Designing a minibinder against an aspartate aminotransferase

A tryptophan, with its broad aromatic ring, sits in one of the helices of this site. The target is a mitochondrial-like aspartate aminotransferase from Deuterostomia, possibly just one domain of it, and the binder is a helical protein of 93 residues. All structures and binding changes here are computed, and none has been checked by experiment.

Target sequence: MYSNPPLNGARIASIILNTPDLRKEWLVEVKGMADRIIGMRTQLVSNLKKEGSSHNWQHITDQIGMFCFTGLKPEQVERLTKEFSIYMTKDGRISMAGVTSGNVGYLAHAIHQVTK

Starting binder: SNHYPAYKKRIVEAKYKKLDSLDNFLKSEGSSVSEKDRDKAIDLFKEYIQILANGGSSDEIESIVDEIFDVAEGFSPEEVQAVLEFIRFAILV

Here is the predicted structure of the unmutated complex.
């Protein structure tokens, strides 16, 4: 089973659930995807502190899932798009699925610039 | 900010709404799942949603998912697929 377990059909799902080793591996892999997202949330907050942000970003690490509510105001979101080419929803949510070790520093820098 | 508690509530409510859709699917015509097993699975999923919302440990998540797996052993392949999809949805979304 690969790093992102497929749910490509009812028969495969039934085999996974009814095979104890496969059900365990499936859950480990799903939790692994969630843990990567948690790690990127932690890294983002750490980098915001390193940038010198005085704001409380604990809500970023308190959230789970692929979408992160940033708490940014609409005008700050607009600046992220125009000045940094960072795209999030108008209500200030960004997909953590697209945040990586390679871009999380840039994201933190940009957020600090529009919130300082 | 003032928006995070409202956002968290909306996400939890969306997960409960999707759970209602799963419950309706498990009740649907052609399902072999007993009312008792369906009710137990739904109750376990409610607990799973709350564990996730409150930052539950890996051990708590494993324990509740194992209980869901045990209940779902008698489900049809299509019902098992829906169960696995919900487990994945709730932890990733």
């Amino acid at each position: 089973m690969y790093s992102n377990p497929p749910l490509n059909g009812a028969r495969i799902a039934s085999i996974i659930l009814n095979t104890p080793d496969l059900r365990k591996e499936w859950l480990v892999e799903v939790k692994g995807m969630a843990d990567r997202i948690i790690g990127m949330r932690t890294q983002l907050v750490s980098n915001l502190k390193k940038e010198g942000s005085s704001h409380n970003w604990q809500h970023i690490t308190d959230q789970i899932g692929m979408f992160c509510f940033t708490g940014l105001k609409p005008e700050q979101v607009e600046r992220l798009t125009k000045e940094f080419s960072i795209y999030m929803t108008k209500d200030g949510r960004i997909s953590m699925a697209g945040v990586t070790s390679g871009n999380v520093g840039y994201l933190a820098h940009a957020i600090h610039q529009v919130t300082k | 900010s003032n928006h995070y508690p409202a956002y968290k509530k909306r996400i939890v409510e969306a997960k409960y709404k999707k759970l209602d859709s799963l419950d309706n699917f498990l009740k649907s015509e052609g399902s072999s799942v007993s009312e008792k097993d369906r009710d137990k699975a739904i109750d376990l999923f409610k607990e799973y949603i709350q564990i996730l919302a409150n930052g539950g440990s890996s051990d708590e998540i494993e324990s509740i998912v194992d209980e869901i797996f045990d209940v779902a052993e008698g489900f049809s392949p299509e019902e098992v697929q829906a169960v696995l999809e919900f487990i994945r949805f709730a932890i990733l979304v």

Each mutant is built on the working design, the best so far, and compared with it. Swaps are always in the binder.

1. Q: What does I87→R do in helix 4? A: It is predicted to diminish binding sharply. The binder's I87 rests against the target's tryptophan, W26, whereas the mutant cannot be placed on the target with confidence. A long, charged side chain probably fits poorly where a compact hydrocarbon meets the ring.

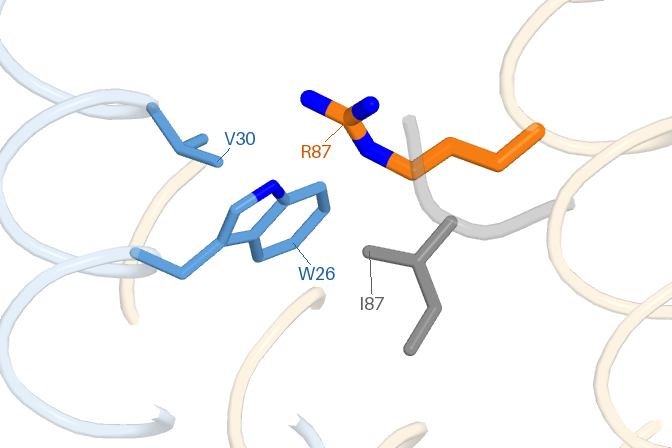
I87→R beside target W26 and V30, with the old side chain gray, the new one orange and target residues blue. Only one of the repeated predictions is pictured each time, with dashes for its possible hydrogen bonds; the discussion ignores those that don't recur across predictions.

2. Q: How do Y7→L in helix 1 and I91→H in helix 4 fare together? A: The mutant is a far poorer predicted binder. Originally, binder Y7 lies against target F69 and R93, and binder I91 against target A34. Afterward no reliable bound arrangement emerges. Losing an aromatic ring or adding polarity at a nonpolar contact could each be responsible.

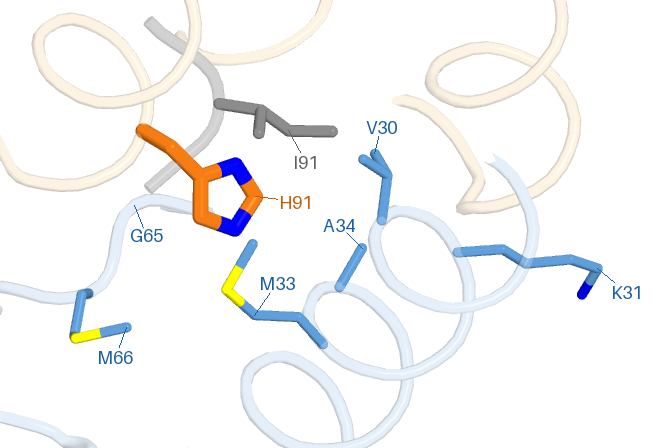
I91→H near target V30, M33, A34 and M66.

3. Q: What follows from F69→D in helix 3? A: Predicted binding falls steeply. The binder's F69 nestles among target L17, R23 and W26, and with aspartate the model finds no convincing complex. Although an acid might pair with R23, this spot seems to need a large nonpolar surface.

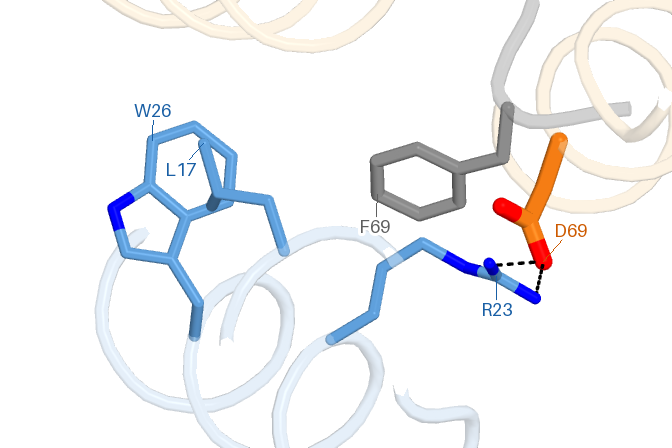
F69→D among target L17, R23 and W26.

4. Q: What about Y7→W with K15→A, both in helix 1? A: The pair is predicted to diminish binding. The binder's new tryptophan keeps target F69 but loses R93, and alanine gives up the lysine's faint touch on target I64. The binder shifts, gaining polar contacts along helix 3 while its Y4 loses a hydrogen bond to the target's D62 backbone. Neither swap can be blamed separately.

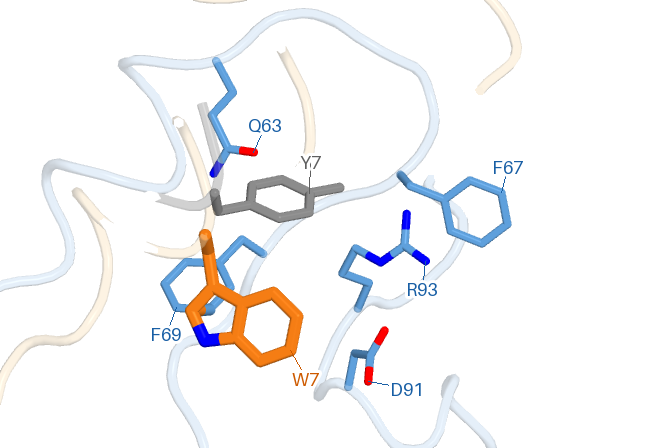
Y7→W near target Q63, F69 and R93.

5. Q: How does the binder respond to V12→I in helix 1 and G55→R in the loop after helix 2? A: These swaps are predicted to boost binding. Position 12 has no lasting target contact before or after. Arginine, however, reaches target D62 and forms a salt bridge where glycine offered nothing. That charge pairing is the likelier cause, though it is not tested alone. Both swaps enter the working design.

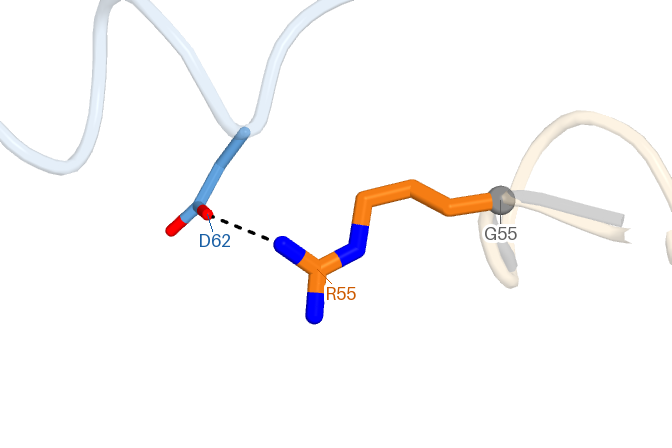
G55→R beside target D62.

6. Q: What happens with K15→L alone? A: The result is a poorer predicted binder. The binder's lysine only grazes target I64, and leucine makes no steady contact. Elsewhere, binder Y4 leaves target F69 and binder E73 leaves target L17. The effect may be indirect, since so faint a contact hardly explains it.

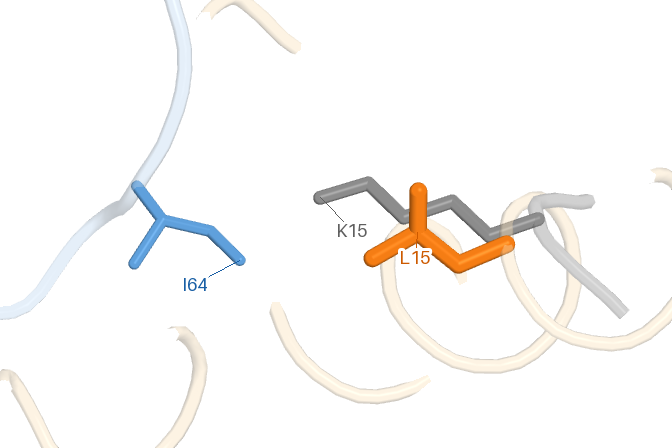
K15→L near target I64.

7. Q: What do L84→Y and I87→V do together in helix 4? A: They are predicted to diminish binding greatly. Binder L84 spans target A13, I16 and W26, but tyrosine here keeps only W26. The shorter valine at 87 scarcely reaches that ring, and binder R88 loses it too. Looser packing around the tryptophan is a plausible cause, with each swap's share unknown.

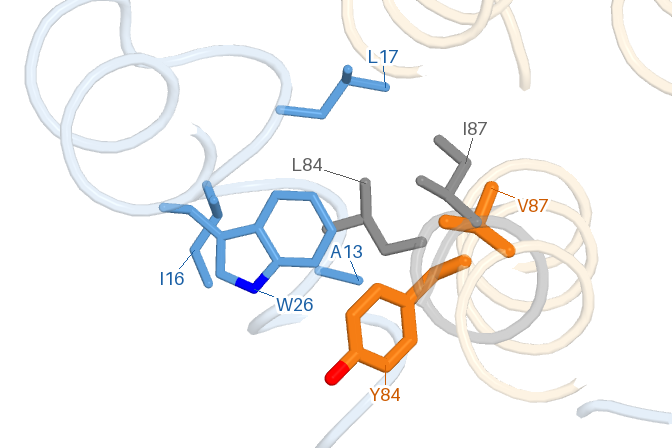
L84→Y and I87→V beside target A13, I16, L17 and W26.

8. Q: What comes of shortening two helix 4 side chains with E78→D and Q81→A? A: Predicted binding is essentially unchanged. The binder's aspartate only brushes target A10, while its alanine keeps A10 and loses A13. These contacts appear to contribute little in this setting, and the working design stays as it is.

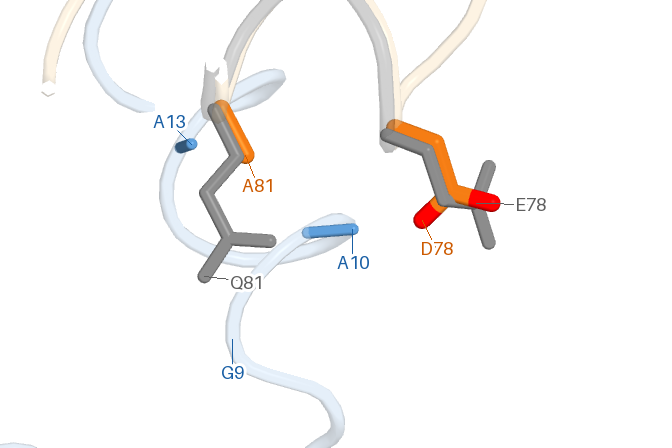
E78→D and Q81→A near target G9, A10 and A13.

9. Q: What is the effect of P77→V near the start of helix 4? A: This mutant is a much poorer predicted binder. Valine touches target A10 and S14 just as proline does, so the local contacts do not explain the drop. Binder E78 loses target A10, and binder Y4 loses target F69. Proline's rigid ring may help set the helix in position.

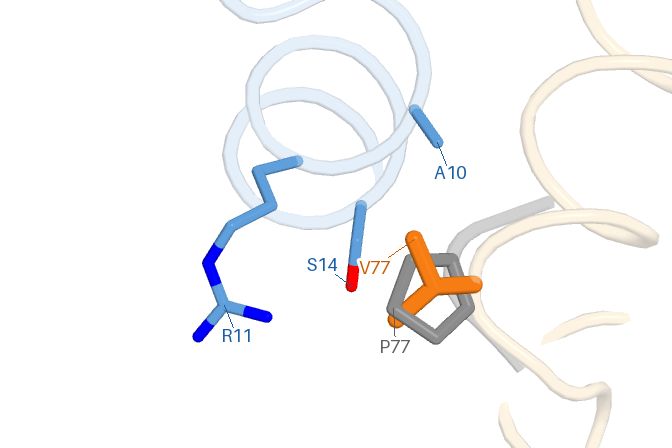
P77→V beside target A10, R11 and S14.

10. Q: How does the charge reversal E78→K play out? A: It is predicted to leave binding about level. The binder's lysine lies against target A10 as glutamate does. Alanine has no charge to favor either, which may explain the indifference. The swap is not kept.

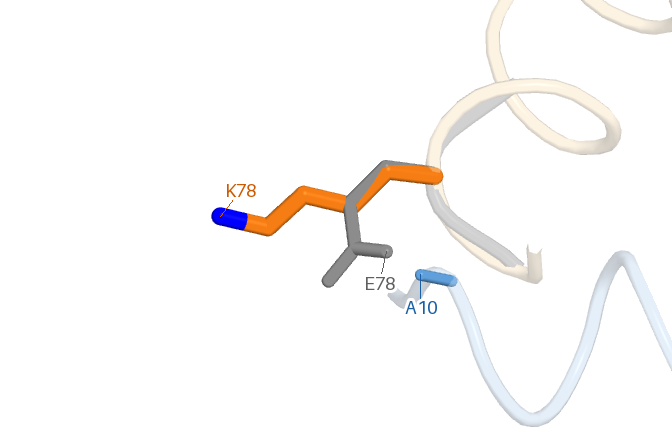
E78→K beside target A10.

11. Q: What does V80→Q bring to helix 4? A: The mutant is a better predicted binder. The binder's valine sits against target A13, S14 and L17. Glutamine lets go of A13, keeps the other two, and hydrogen-bonds to target S14 and N18. Its hydrocarbon stem and amide tip seem suited to this border between nonpolar and polar surface. Q80 joins the working design.

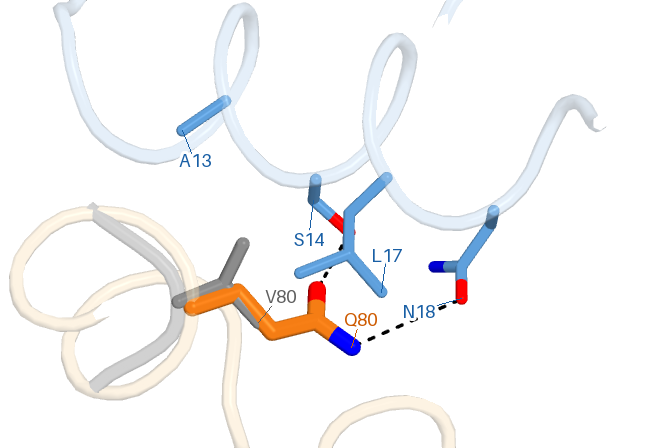
V80→Q among target A13, S14, L17 and N18.

12. Q: What results from L52→E in helix 2 plus R55→V in the following loop? A: Binding is predicted to diminish. Binder L52 lies against target I64, which glutamate hardly touches. Binder R55, here hydrogen-bonded to the target's T61 backbone, becomes a valine with no lasting contact. Either loss could matter, as an acid is a poor partner for isoleucine and valine lacks arginine's reach and polar tip.

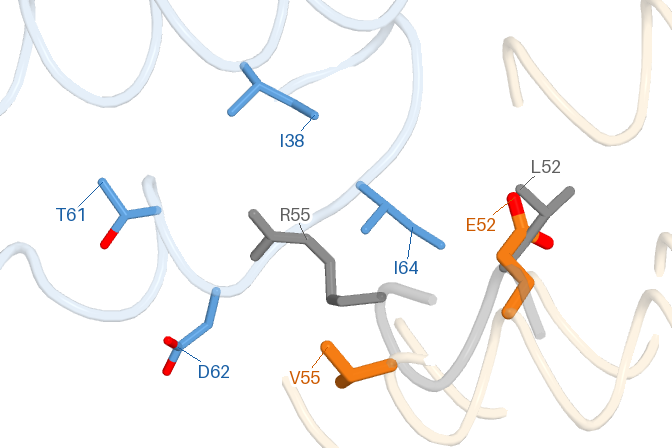
L52→E and R55→V near target T61, D62 and I64.

13. Q: How do the conservative swaps K46→R in helix 2 and D66→E in helix 3 fare? A: Together they are predicted to boost binding. Position 46 stays off the target, while the longer glutamate reaches target L27, which aspartate misses. The binder also shifts, forming backbone hydrogen bonds from its L52 to target I64 and from its R55 to target D62. Binder Y4 now bonds to the D62 side chain instead of the backbone. The new seating may matter as much as the added reach, and both swaps are carried forward.

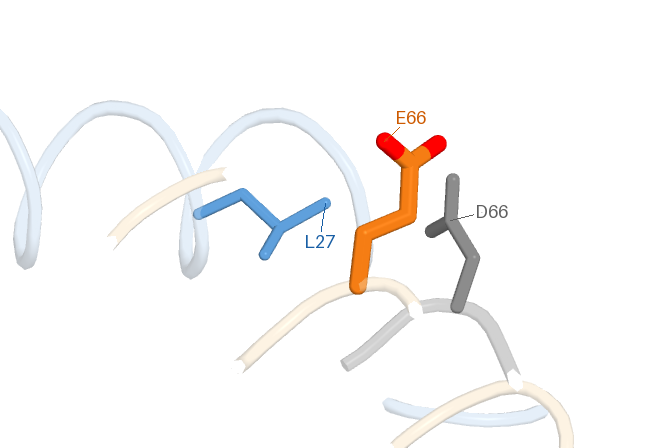
D66→E beside target L27.

14. Q: What if E66→D and Q80→V restore two starting residues? A: Predicted binding drops a long way. Binder position 66 loses target L27, and the new backbone bonds to target D62 and I64 disappear. Valine touches target A13, S14 and L17, whereas Q80 in the working design holds only L17, so more contact is no guarantee of improvement. R46 is still present and appears unable to sustain the new seating by itself.

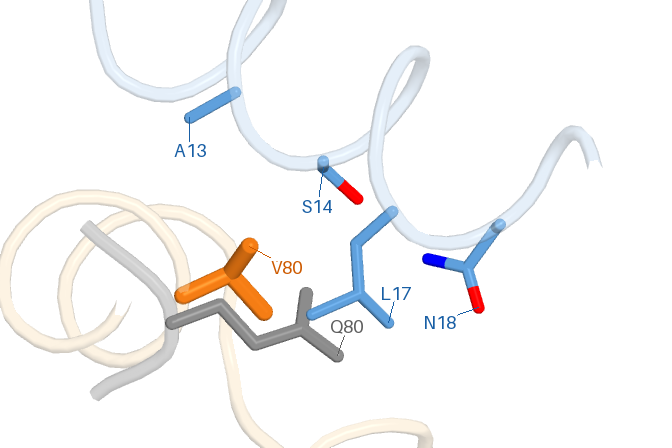
Q80→V among target A13, S14, L17 and N18.

15. Q: And Q80→V with Q81→A, leaving E66 in place? A: This is a poorer predicted binder. Valine again adds target A13 and S14, but alanine loses the binder Q81 contact with target G9 and its hydrogen bond to the A10 backbone. The binder moves, and its Y4 leaves target H59 and D62. Mutants 8 and 11 point toward position 80 as the cause, though Q81 may matter more in this seating.

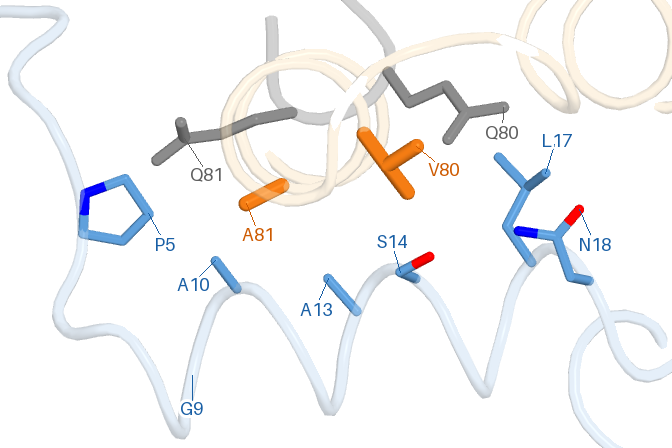
Q80→V and Q81→A near target G9, A10, A13, S14 and L17.

16. Q: What do Y4→M in helix 1 and I51→L in helix 2 do? A: They are predicted to diminish binding severely. Methionine retains target H59, D62 and Q63, but lacks the tyrosine's contact with target F69 and its hydrogen bond to D62. Position 51 loses a marginal touch on target I64, and the backbone bonds from binder L52 and R55 vanish. The missing ring and hydroxyl are the likelier cause, though the swaps are not separated.

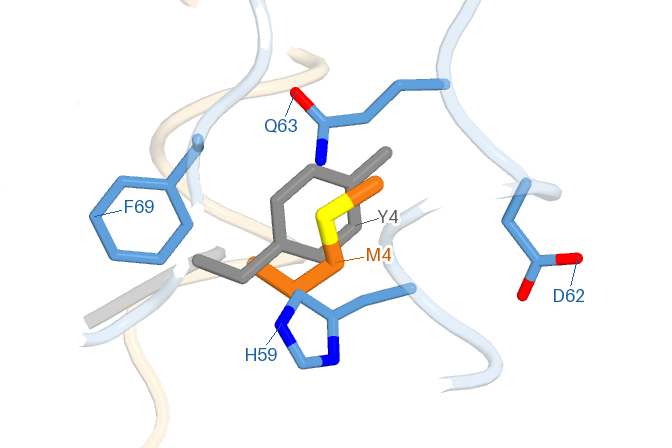
Y4→M among target H59, D62, Q63 and F69.

17. Q: What happens when H3→S, in the binder's opening loop, accompanies L84→Y? A: Predicted binding holds about steady. Serine, like histidine, just skims target F69. This time the binder's tyrosine keeps target A13, I16 and W26, losing only L17. That casts suspicion on I87→V in mutant 7, although the surrounding design differs. Neither swap is adopted.

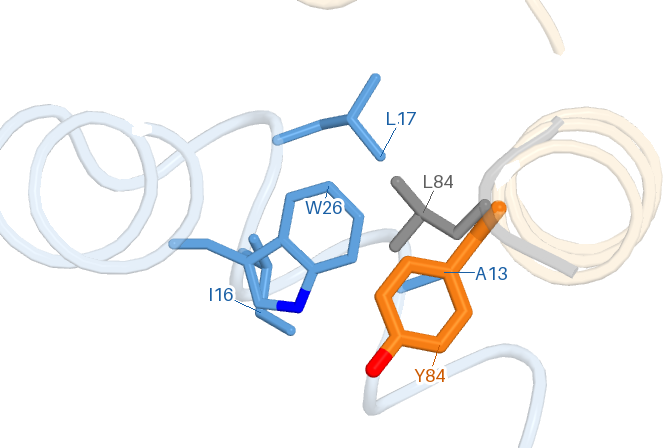
L84→Y beside target A13, I16, L17 and W26.

The best design overall is mutant 13, which carries V12→I, K46→R, G55→R, D66→E and V80→Q. It is a far better predicted binder than the start, and its interface is modelled with confidence.

Final binder: SNHYPAYKKRIIEAKYKKLDSLDNFLKSEGSSVSEKDRDKAIDLFREYIQILANRGSSDEIESIVEEIFDVAEGFSPEEQQAVLEFIRFAILV

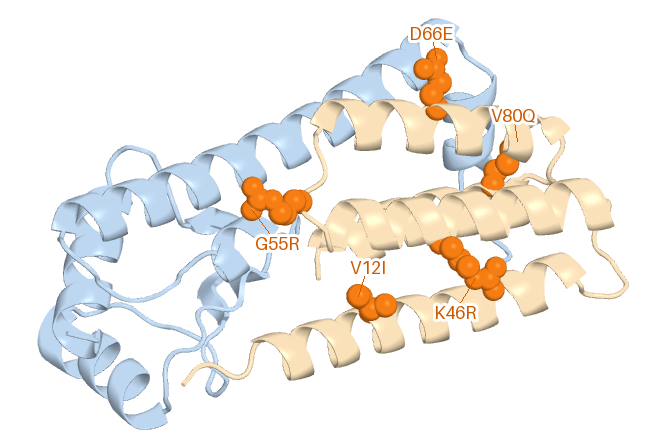
The final complex, with the target pale blue, the binder pale orange and side chains that differ from the start shown as orange spheres.

The predictions favor nonpolar cover for the target's W26 and its neighbors I16 and L17, supplied by the binder's F69, L84 and I87. Position 84 can accept tyrosine in at least one setting. Further along helix 4, the binder does best with proline at 77 and glutamine at 80, while 78 tolerates either charge. Binder I91 meets another largely nonpolar patch, around target M33, A34 and I37.

Around the target's loop from Q63 to M66, and D62 just before it, the favored binder has tyrosine at 4, leucine at 52 and arginine at 55, with Y7 against target F69 and R93. On helix 3, E66 reaches target L27, and the acids D59, D70 and E73 pair with target K31 and R23. Much of this support comes from paired swaps or from modelled contacts alone, so individual contributions remain uncertain.

The predictions argue most clearly against arginine at binder position 87, aspartate at 69 and valine at 77, and also against leucine at 15. More tentatively, they discourage replacing either helix 1 tyrosine or shortening I87 or E66.